How does a small protein hold on to a surface where charged and greasy groups lie side by side? This site on the RNA 2',3'-cyclic phosphodiesterase of Prosthecochloris mixes lysines and arginines with aromatic rings, prolines and exposed backbone, and any polar group that a binder covers must give up water. The binder here has 80 residues. All structures and outcomes below are computed predictions, and binding has not been measured.

The target sequence is: MKKRVFIAMPAEEVLRSKASSFREVHRNLPVRWVPPENLHVTLVPPWYCDDVEGIFGKLYDLLDTVKVFDVCFGTISVGPTLKKPRLIWASGGVHDGLGKLQEKLSCLVEPRFDKPEKAFLLHVTLARAKKNRKICLVPEVIDWKVTFHSVRLYESILRPSGAEYRVLCEVELGAE

The starting binder is: NKKKKIKKLYKELKKYISEDEAYQLMDIALDGKFGEFEDGDDESPYMTKYSISQKRSLVKESSGNKKAVKIVNEVIDILQ

Modelled complex:
Amino acid sequence: MKKRVFIAMPAEEVLRSKASSFREVHRNLPVRWVPPENLHVTLVPPWYCDDVEGIFGKLYDLLDTVKVFDVCFGTISVGPTLKKPRLIWASGGVHDGLGKLQEKLSCLVEPRFDKPEKAFLLHVTLARAKKNRKICLVPEVIDWKVTFHSVRLYESILRPSGAEYRVLCEVELGAE
Amino acid sequence: NKKKKIKKLYKELKKYISEDEAYQLMDIALDGKFGEFEDGDDESPYMTKYSISQKRSLVKESSGNKKAVKIVNEVIDILQ
């Protein structure tokens, strides 16, 4: 059976701490909060993969010279659209280096897919709405300055009870 | 009405394969949005879109159960 996989940068303690503080302020929202160990920025959205081990080599080669990323999340809002408020996420601007890396990763792993309808959005999902509940949240301006130190290939196991993530591969990014 | 037919097919599908396999095949059929359909947890707001022929190929490659493949192809047909 093919594995459902995606490529993402996992959150470190700074981002986990900021997400935890936000959750405490908003603990009464009708949402399921993303566990700290599952917080991440998606770089390549999920696809069904035959050759997981082949992806490992490609990731190591591409990321060998890539340095840690400093990013700023400037806004917490709902998504994916204001009319379908199913997620709470933190979002921020995409500088050229991150955008080019995301393009390279997408082309590297599965060039046969059609181009995505949406441009790459730098975001971390913090929570998902519970069944038949709507999220009412006024957008917040924030200044979350965080560093990402690695890129992971995740397996996503979809269950009715929620997604389960397994780390299949992790590439540490260079210092500086 | 389409939603009701798809739910019935999902119940039938689970008679032939495990719930995990059934959920995965349905997720392929619905462009990674089966969580929204069944009110499950959807990790990503978008997934790589597959053409209809790619979905049928993925379903055939992902399951050895011929009855399950036929049921999921029926779901794909309804969604066209």
């Amino acid at each position: 059976m093919k594995k459902r996989v995606f490529i993402a940068m996992p959150a470190e303690e700074v981002l986990r701490s900021k997400a935890s503080s936000f959750r405490e302020v908003h603990r009464n929202l009708p949402v399921r909060w993303v566990p700290p160990e599952n917080l991440h920025v998606t770089l390549v959205p999920p696809w069904y993969c035959d050759d997981v081990e082949g992806i490992f080599g490609k990731l190591y080669d591409l990321l060998d010279t890539v340095k840690v990323f400093d990013v700023c999340f400037g806004t917490i809002s709902v998504g994916p659209t204001l009319k379908k408020p199913r997620l709470i996420w933190a979002s921020g601007g995409v500088h050229d280096g991150l955008g080019k890396l995301q393009e390279k990763l997408s082309c590297l792993v599965e060039p046969r897919f059609d181009k995505p309808e949406k441009a790459f959005l730098l975001h971390v999902t913090l929570a998902r709405a519970k069944k038949n509940r709507k999220i009412c949240l006024v957008p917040e301006v924030i200044d979350w300055k965080v560093t990402f130190h690695s890129v992971r290939l995740y397996e996503s196991i979809l269950r009715p009870s929620g997604a389960e993530y397994r780390v299949l591969c992790e590439v540490e990014l260079g210092a500086e | 009405n389409k939603k009701k037919k798809i739910k019935k097919l999902y119940k039938e599908l689970k008679k032939y394969i495990s719930e995990d396999e059934a959920y995965q095949l349905m997720d392929i059929a619905l462009d990674g949005k089966f969580g929204e359909f069944e009110d499950g947890d959807d990790e990503s707001p978008y997934m790589t879109k597959y053409s209809i022929s790619q979905k049928r190929s993925l379903v055939k490659e992902s399951s050895g159960n011929k009855k399950a493949v036929k049921i999921v192809n029926e779901v794909i047909d309804i969604l066209q």

Each step makes replacements in the parent sequence, the best design so far, and is judged against it. Residues belong to the binder unless assigned to the target.

What happens with E19W + Y50L?

The variant is inferior by the score. In the parent sequence, E19 in helix 2 rests on target P160, while loop residue Y50 lies against target Y48 and F113 and hydrogen-bonds to the backbone of the former. The variant cannot be placed reliably. Leucine lacks both ring and hydroxyl, a plausible cost, but either replacement could be responsible.

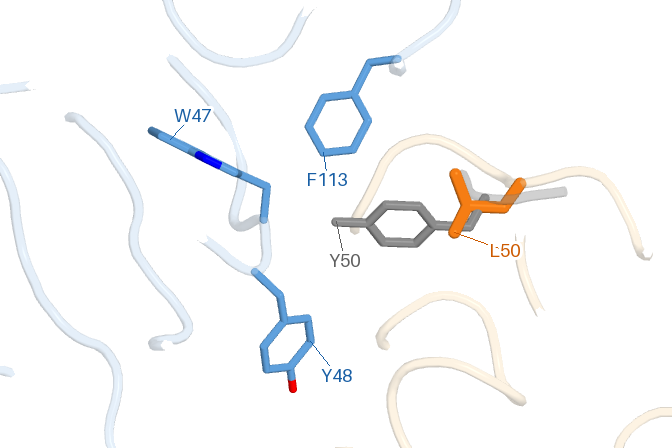
Y50L is shown near target W47, Y48 and F113, with the old side chain gray, the new one orange and target residues blue. Only one of the repeated predictions is pictured each time, with dashes for its possible hydrogen bonds; the discussion ignores those that don't recur across predictions.

How does I28V + D39T fare?

It is inferior by the score, and its position on the target is uncertain. I28 in helix 2 originally touches target Y48, and D39 in helix 3 touches target K131. The shorter valine may reach the ring less well, though this step does not separate the replacements.

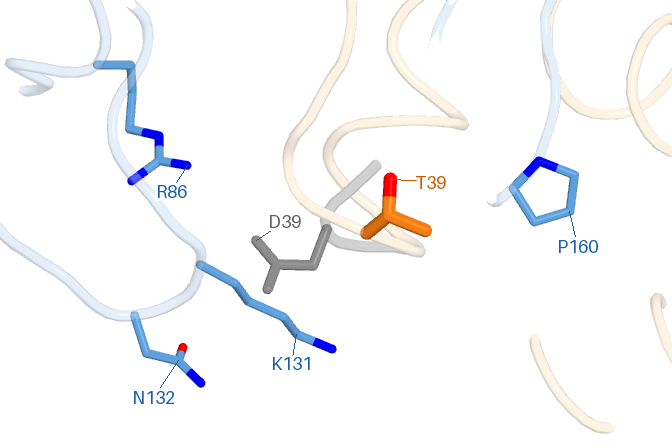
D39T is shown with target R86, K131, N132 and P160.

What does P45Y do in the loop?

The score is about level, so proline stays. Proline contacts target L87, whereas tyrosine contacts target P80, and E21 loses touch with target M1. Trading one nonpolar contact for another may leave little net change.

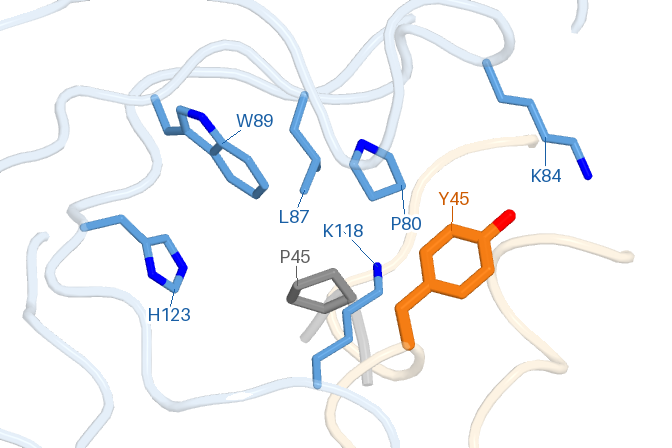
P45Y appears among target residues including P80, L87 and W89.

And Y23F, which removes a hydroxyl from helix 2?

The two are roughly tied by the score, and tyrosine is kept. Either ring lies against target L158, R159 and P160, although the binder shifts and D39 leaves target K131. The hydroxyl appears to contribute little.

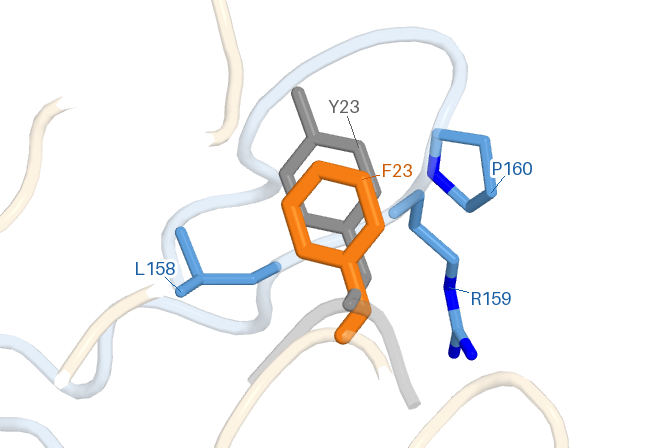
Y23F is drawn beside target L158, R159 and P160.

What comes of I28S + E61Y?

By the score, the pair is inferior. I28 normally meets target Y48, and E61 in helix 4 forms a salt bridge with target K2 while sitting near the like charge of target D50. No dependable complex emerges for the variant. Losing nonpolar surface, losing the charge, or both could explain this.

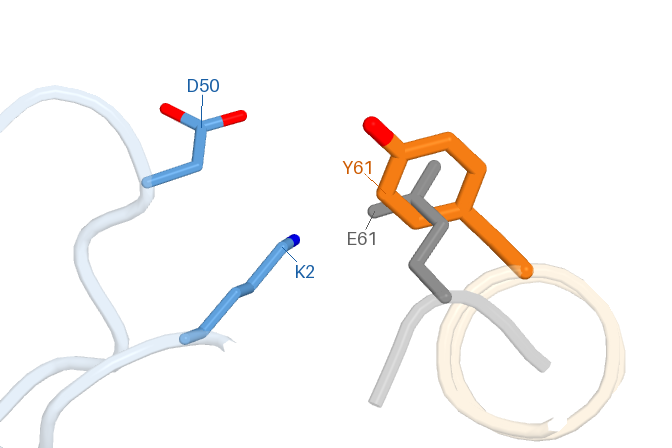
E61Y is shown with target K2 and D50.

Where does Q24M + D42F lead?

This design is superior by the score and becomes the parent sequence. Q24 in helix 2 touches target M1 and Y48 and hydrogen-bonds to the backbone of target K2; methionine gives up that bond but packs against all three. In the loop, D42 has a backbone hydrogen bond to target R128, while F42 finds no consistent partner.

Elsewhere, D27 settles against target Y48, and K49 and Y50 gain hydrogen bonds to target D114 and E110 respectively, as E19, D20 and E21 lose contacts. A flexible, nonpolar methionine may suit the patch around target Y48, but the credit belongs to the pair.

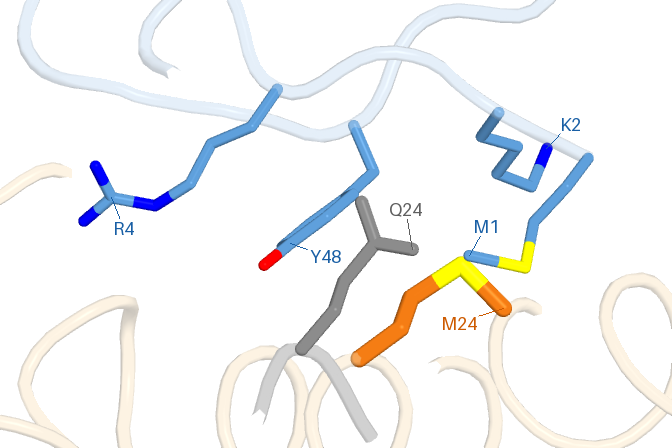
Q24M appears with target M1, K2, R4 and Y48.

What is the effect of D41M + K67E?

The result is superior by the score, and both replacements are carried forward. Loop residue D41 has a salt bridge with target R86, whereas methionine only grazes target G162. Position 67 in helix 5 has no lasting target contact in either form. These contacts do not explain the gain.

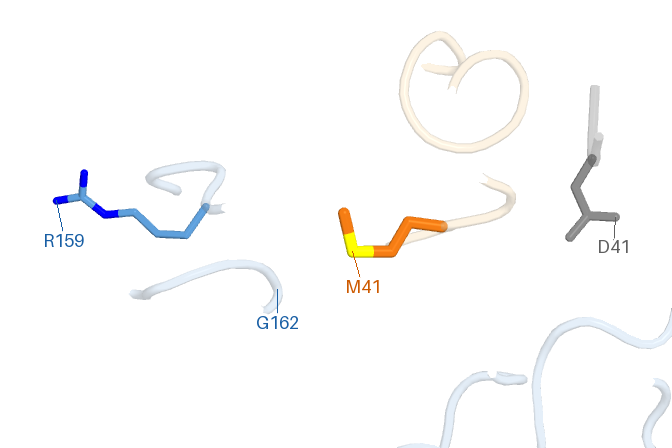
D41M is shown near target R159 and G162, with the old binder laid onto the new pose.

How about Y46I + M47I?

This step is inferior by the score. Loop residue Y46 lies against target P45 and F120, and isoleucine there holds no stable contact. Position 47 only brushes the target before and after, so the missing aromatic ring is the likelier cause, though it is not tested alone.

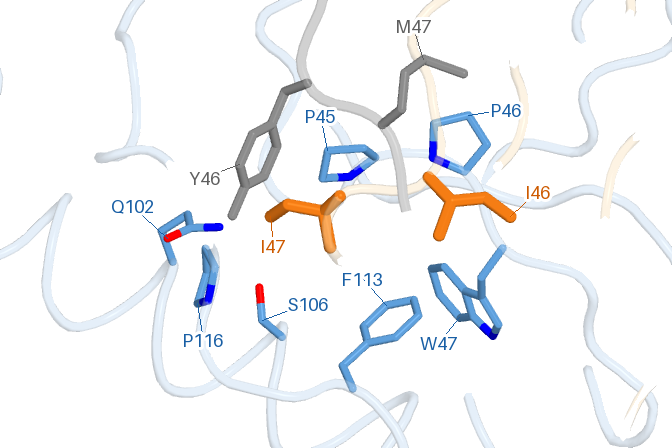
Y46I + M47I is shown near target P45, P46, F113 and P116, with the old binder laid onto the new pose.

What does S62N change in helix 4?

Asparagine is inferior to serine by the score. Both touch target K2, and asparagine adds a hydrogen bond to it. The G32 backbone also gains a bond to target R4, while E61 stops packing against target K2 and moves away from target D50. The larger side chain may displace its neighbour, so an added hydrogen bond need not be a net gain.

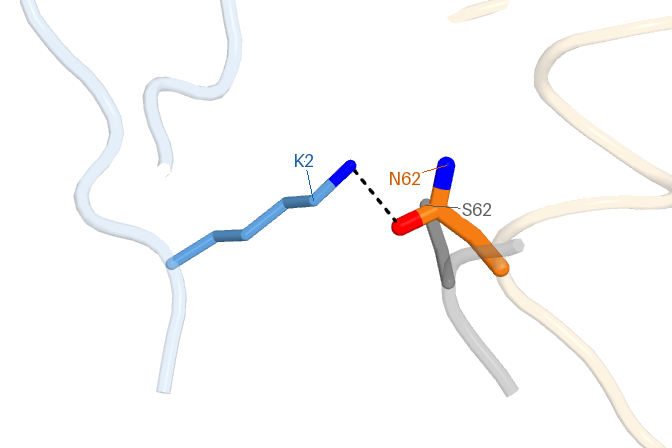
S62N is drawn beside target K2.

How does the design respond to E36W + E43F?

It comes out inferior by the score. E36 in helix 3 has no steady partner, and tryptophan there reaches target R86. Loop residue E43 has a salt bridge to target R4, a backbone hydrogen bond to target R128 and a hydrogen bond to target S156; phenylalanine instead lies on target P80 and L87. The new packing probably fails to repay the lost polar network.

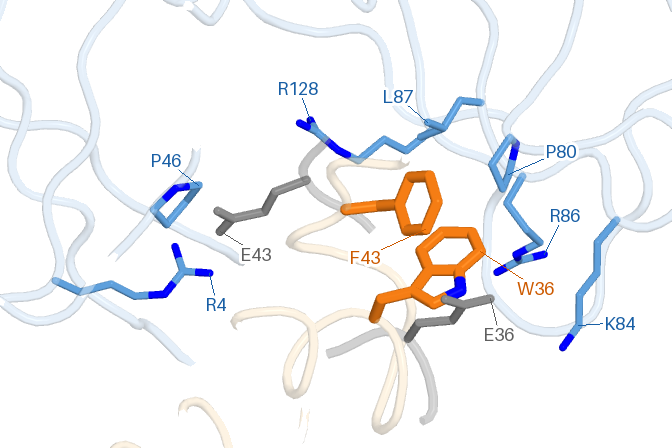
E36W + E43F appears with target residues including R4, P80, R86, L87 and R128.

What follows from D20L + P45W?

The variant is far inferior by the score. Position 20 in helix 2 skims target M1 either way, and tryptophan meets target W89 and H123 just as proline does. The binder shifts, however: despite some new contacts, Y46 leaves target F120, and T48 loses target P45 and its hydrogen bond to the backbone of target P46. Tryptophan may push the loop out of place, although tyrosine is tolerated here in an earlier parent sequence and D20L may contribute.

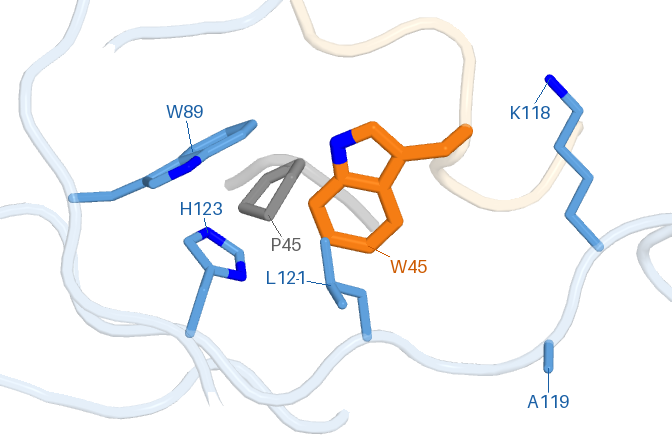
P45W is shown near target W89, K118 and H123, with the old binder laid onto the new pose.

What about the added charges of S51K + S62E?

By the score, this pair is far inferior. Loop residue S51 lightly touches target D114 and S62 rests on target K2, so both new charges look complementary, yet the variant has no trustworthy placement. Crowding at position 62 would fit the asparagine result, but the lysine cannot be excluded.

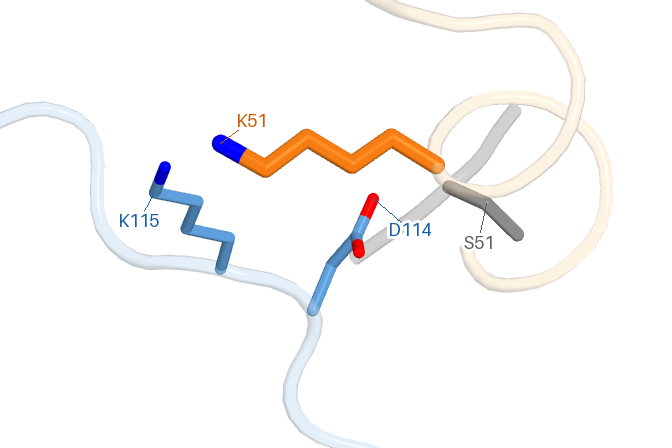
S51K is shown near target D114 and K115, with the variant laid onto the earlier design's pose.

How does M24N + Y50E compare?

It is far inferior by the score, with no reliable arrangement on the target. M24 covers target K2 and Y48, while Y50 lies against target E110, R112 and F113 and hydrogen-bonds to the first. Both replacements exchange a broad packing surface for a smaller polar group, and E50 might also be repelled by target E110.

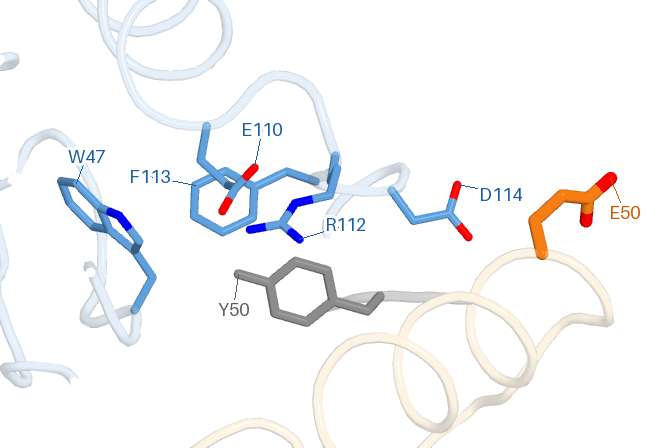
Y50E is shown near target E110, R112 and F113, with the variant laid onto the earlier design's pose.

What results from G40E + E61A?

The score marks it as far inferior. The backbone of loop residue G40 hydrogen-bonds to target R86, and E61 forms salt bridges with target K2 and R112. Neither new residue keeps a regular contact, and Y50 loses target E110 and R112 while gaining target P111. Both glycine's flexibility and glutamate's charge may matter.

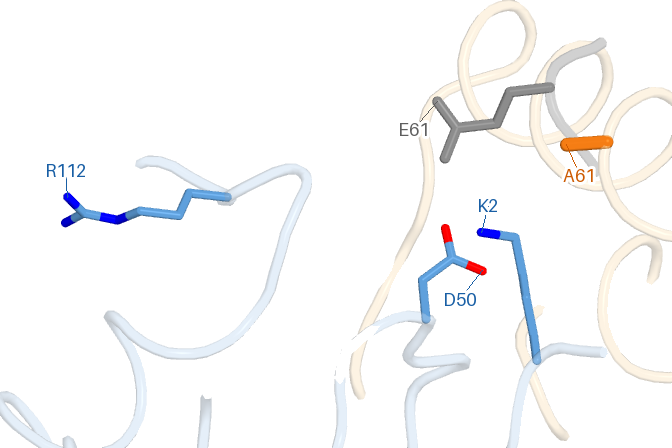
E61A appears with target K2, D50 and R112.

And what does S62A do?

Alanine is far superior by the score and joins the parent sequence. Like serine, it rests on target K2. Elsewhere the G32 backbone bonds to target R4, D39 meets target P160 and F42 meets target R86, while T48 leaves target P45 and the hydrogen bonds of K49 and Y50 to target D114 and E110 disappear. Alanine favors helices and has no hydroxyl to strip of water, so it may suit a tight space against the lysine's hydrocarbon stem. That reading also fits asparagine and glutamate.

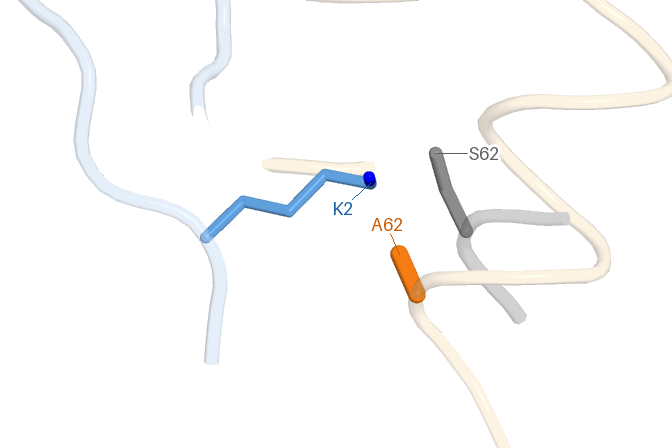
S62A is drawn beside target K2.

How does D27Y play out in helix 2?

It proves far inferior by the score. D27 forms a salt bridge with target R4 and both touches and hydrogen-bonds to target Y48. With tyrosine, the binder cannot be confidently positioned. This lone replacement suggests that a short acid serves both partners in a way a bulky, neutral ring cannot.

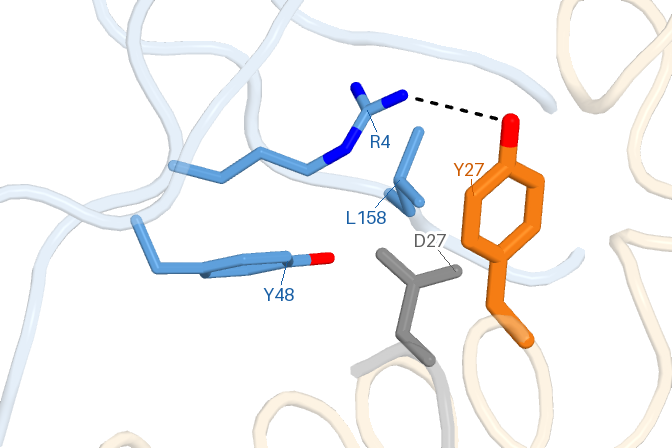
D27Y is shown with target R4, Y48 and L158.

What happens when E61R reverses a charge?

The design is far inferior by the score. Glutamate pairs with target K2 and R112, whereas arginine merely brushes target P111. F42 and Y46 also lose hydrogen bonds to target R128 and L43 respectively. The two basic partners seem to outweigh nearby target D50, consistent with the steps containing E61Y and E61A.

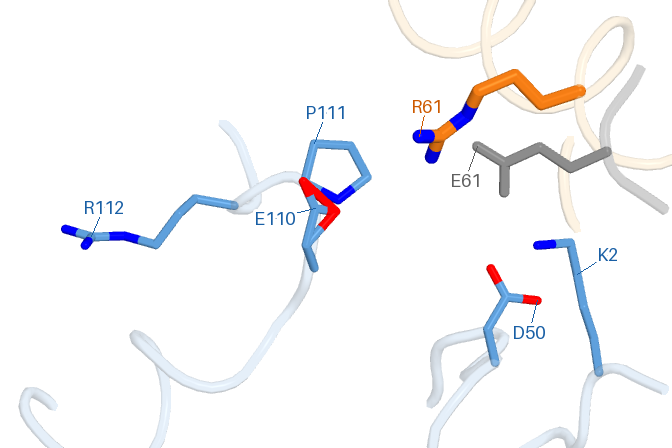
E61R appears among target K2, D50, E110, P111 and R112.

What does I28R bring?

Arginine is far inferior to isoleucine by the score. It keeps the contact with target Y48, adds target M1 and hydrogen-bonds to the backbone of target K2. But the binder shifts, and although E19, D20 and Y23 gain contacts around target R159 and P160, M24 loses target M1, K2 and Y48. The long arginine appears to compete for methionine's patch.

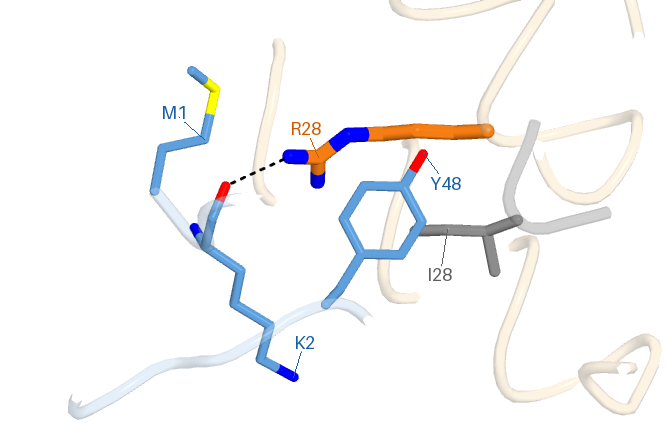
I28R is shown with target M1, K2 and Y48.

Which design is best overall?

It carries Q24M + D41M + D42F + S62A + K67E, is far superior to the start by the score, and has a confidently predicted interface.

Its sequence is: NKKKKIKKLYKELKKYISEDEAYMLMDIALDGKFGEFEDGMFESPYMTKYSISQKRSLVKEASGNKEAVKIVNEVIDILQ

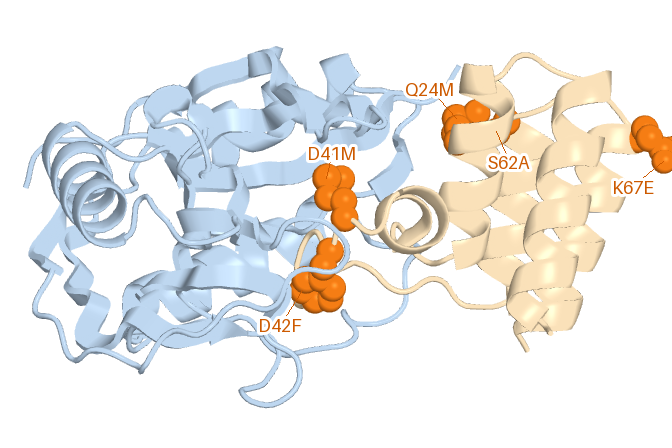
The whole final complex is shown with the target pale blue, the binder pale orange and side chains that differ from the start as orange spheres.

So what does this target want from a binder?

The predictions favor acids facing its basic residues: D27 and E43 at target R4, and E61 at target K2 and R112. Beside these they favor nonpolar packing, with M24 and I28 on target Y48 and a small alanine at position 62 against target K2. In the loop, they favor aromatic Y46 near target P45 and F120 and aromatic Y50 on target F113. The evidence is clearest for positions 27, 28, 61 and 62, each changed alone; the rest comes from paired replacements. Position 23 accepts tyrosine or phenylalanine in the starting design.

The predictions argue against removing those acids or loop rings, putting larger polar residues at 62, or placing arginine at 28, and less certainly against tryptophan at 45 or losing glycine at 40. They favor a new contact mainly when it leaves these anchoring residues in place.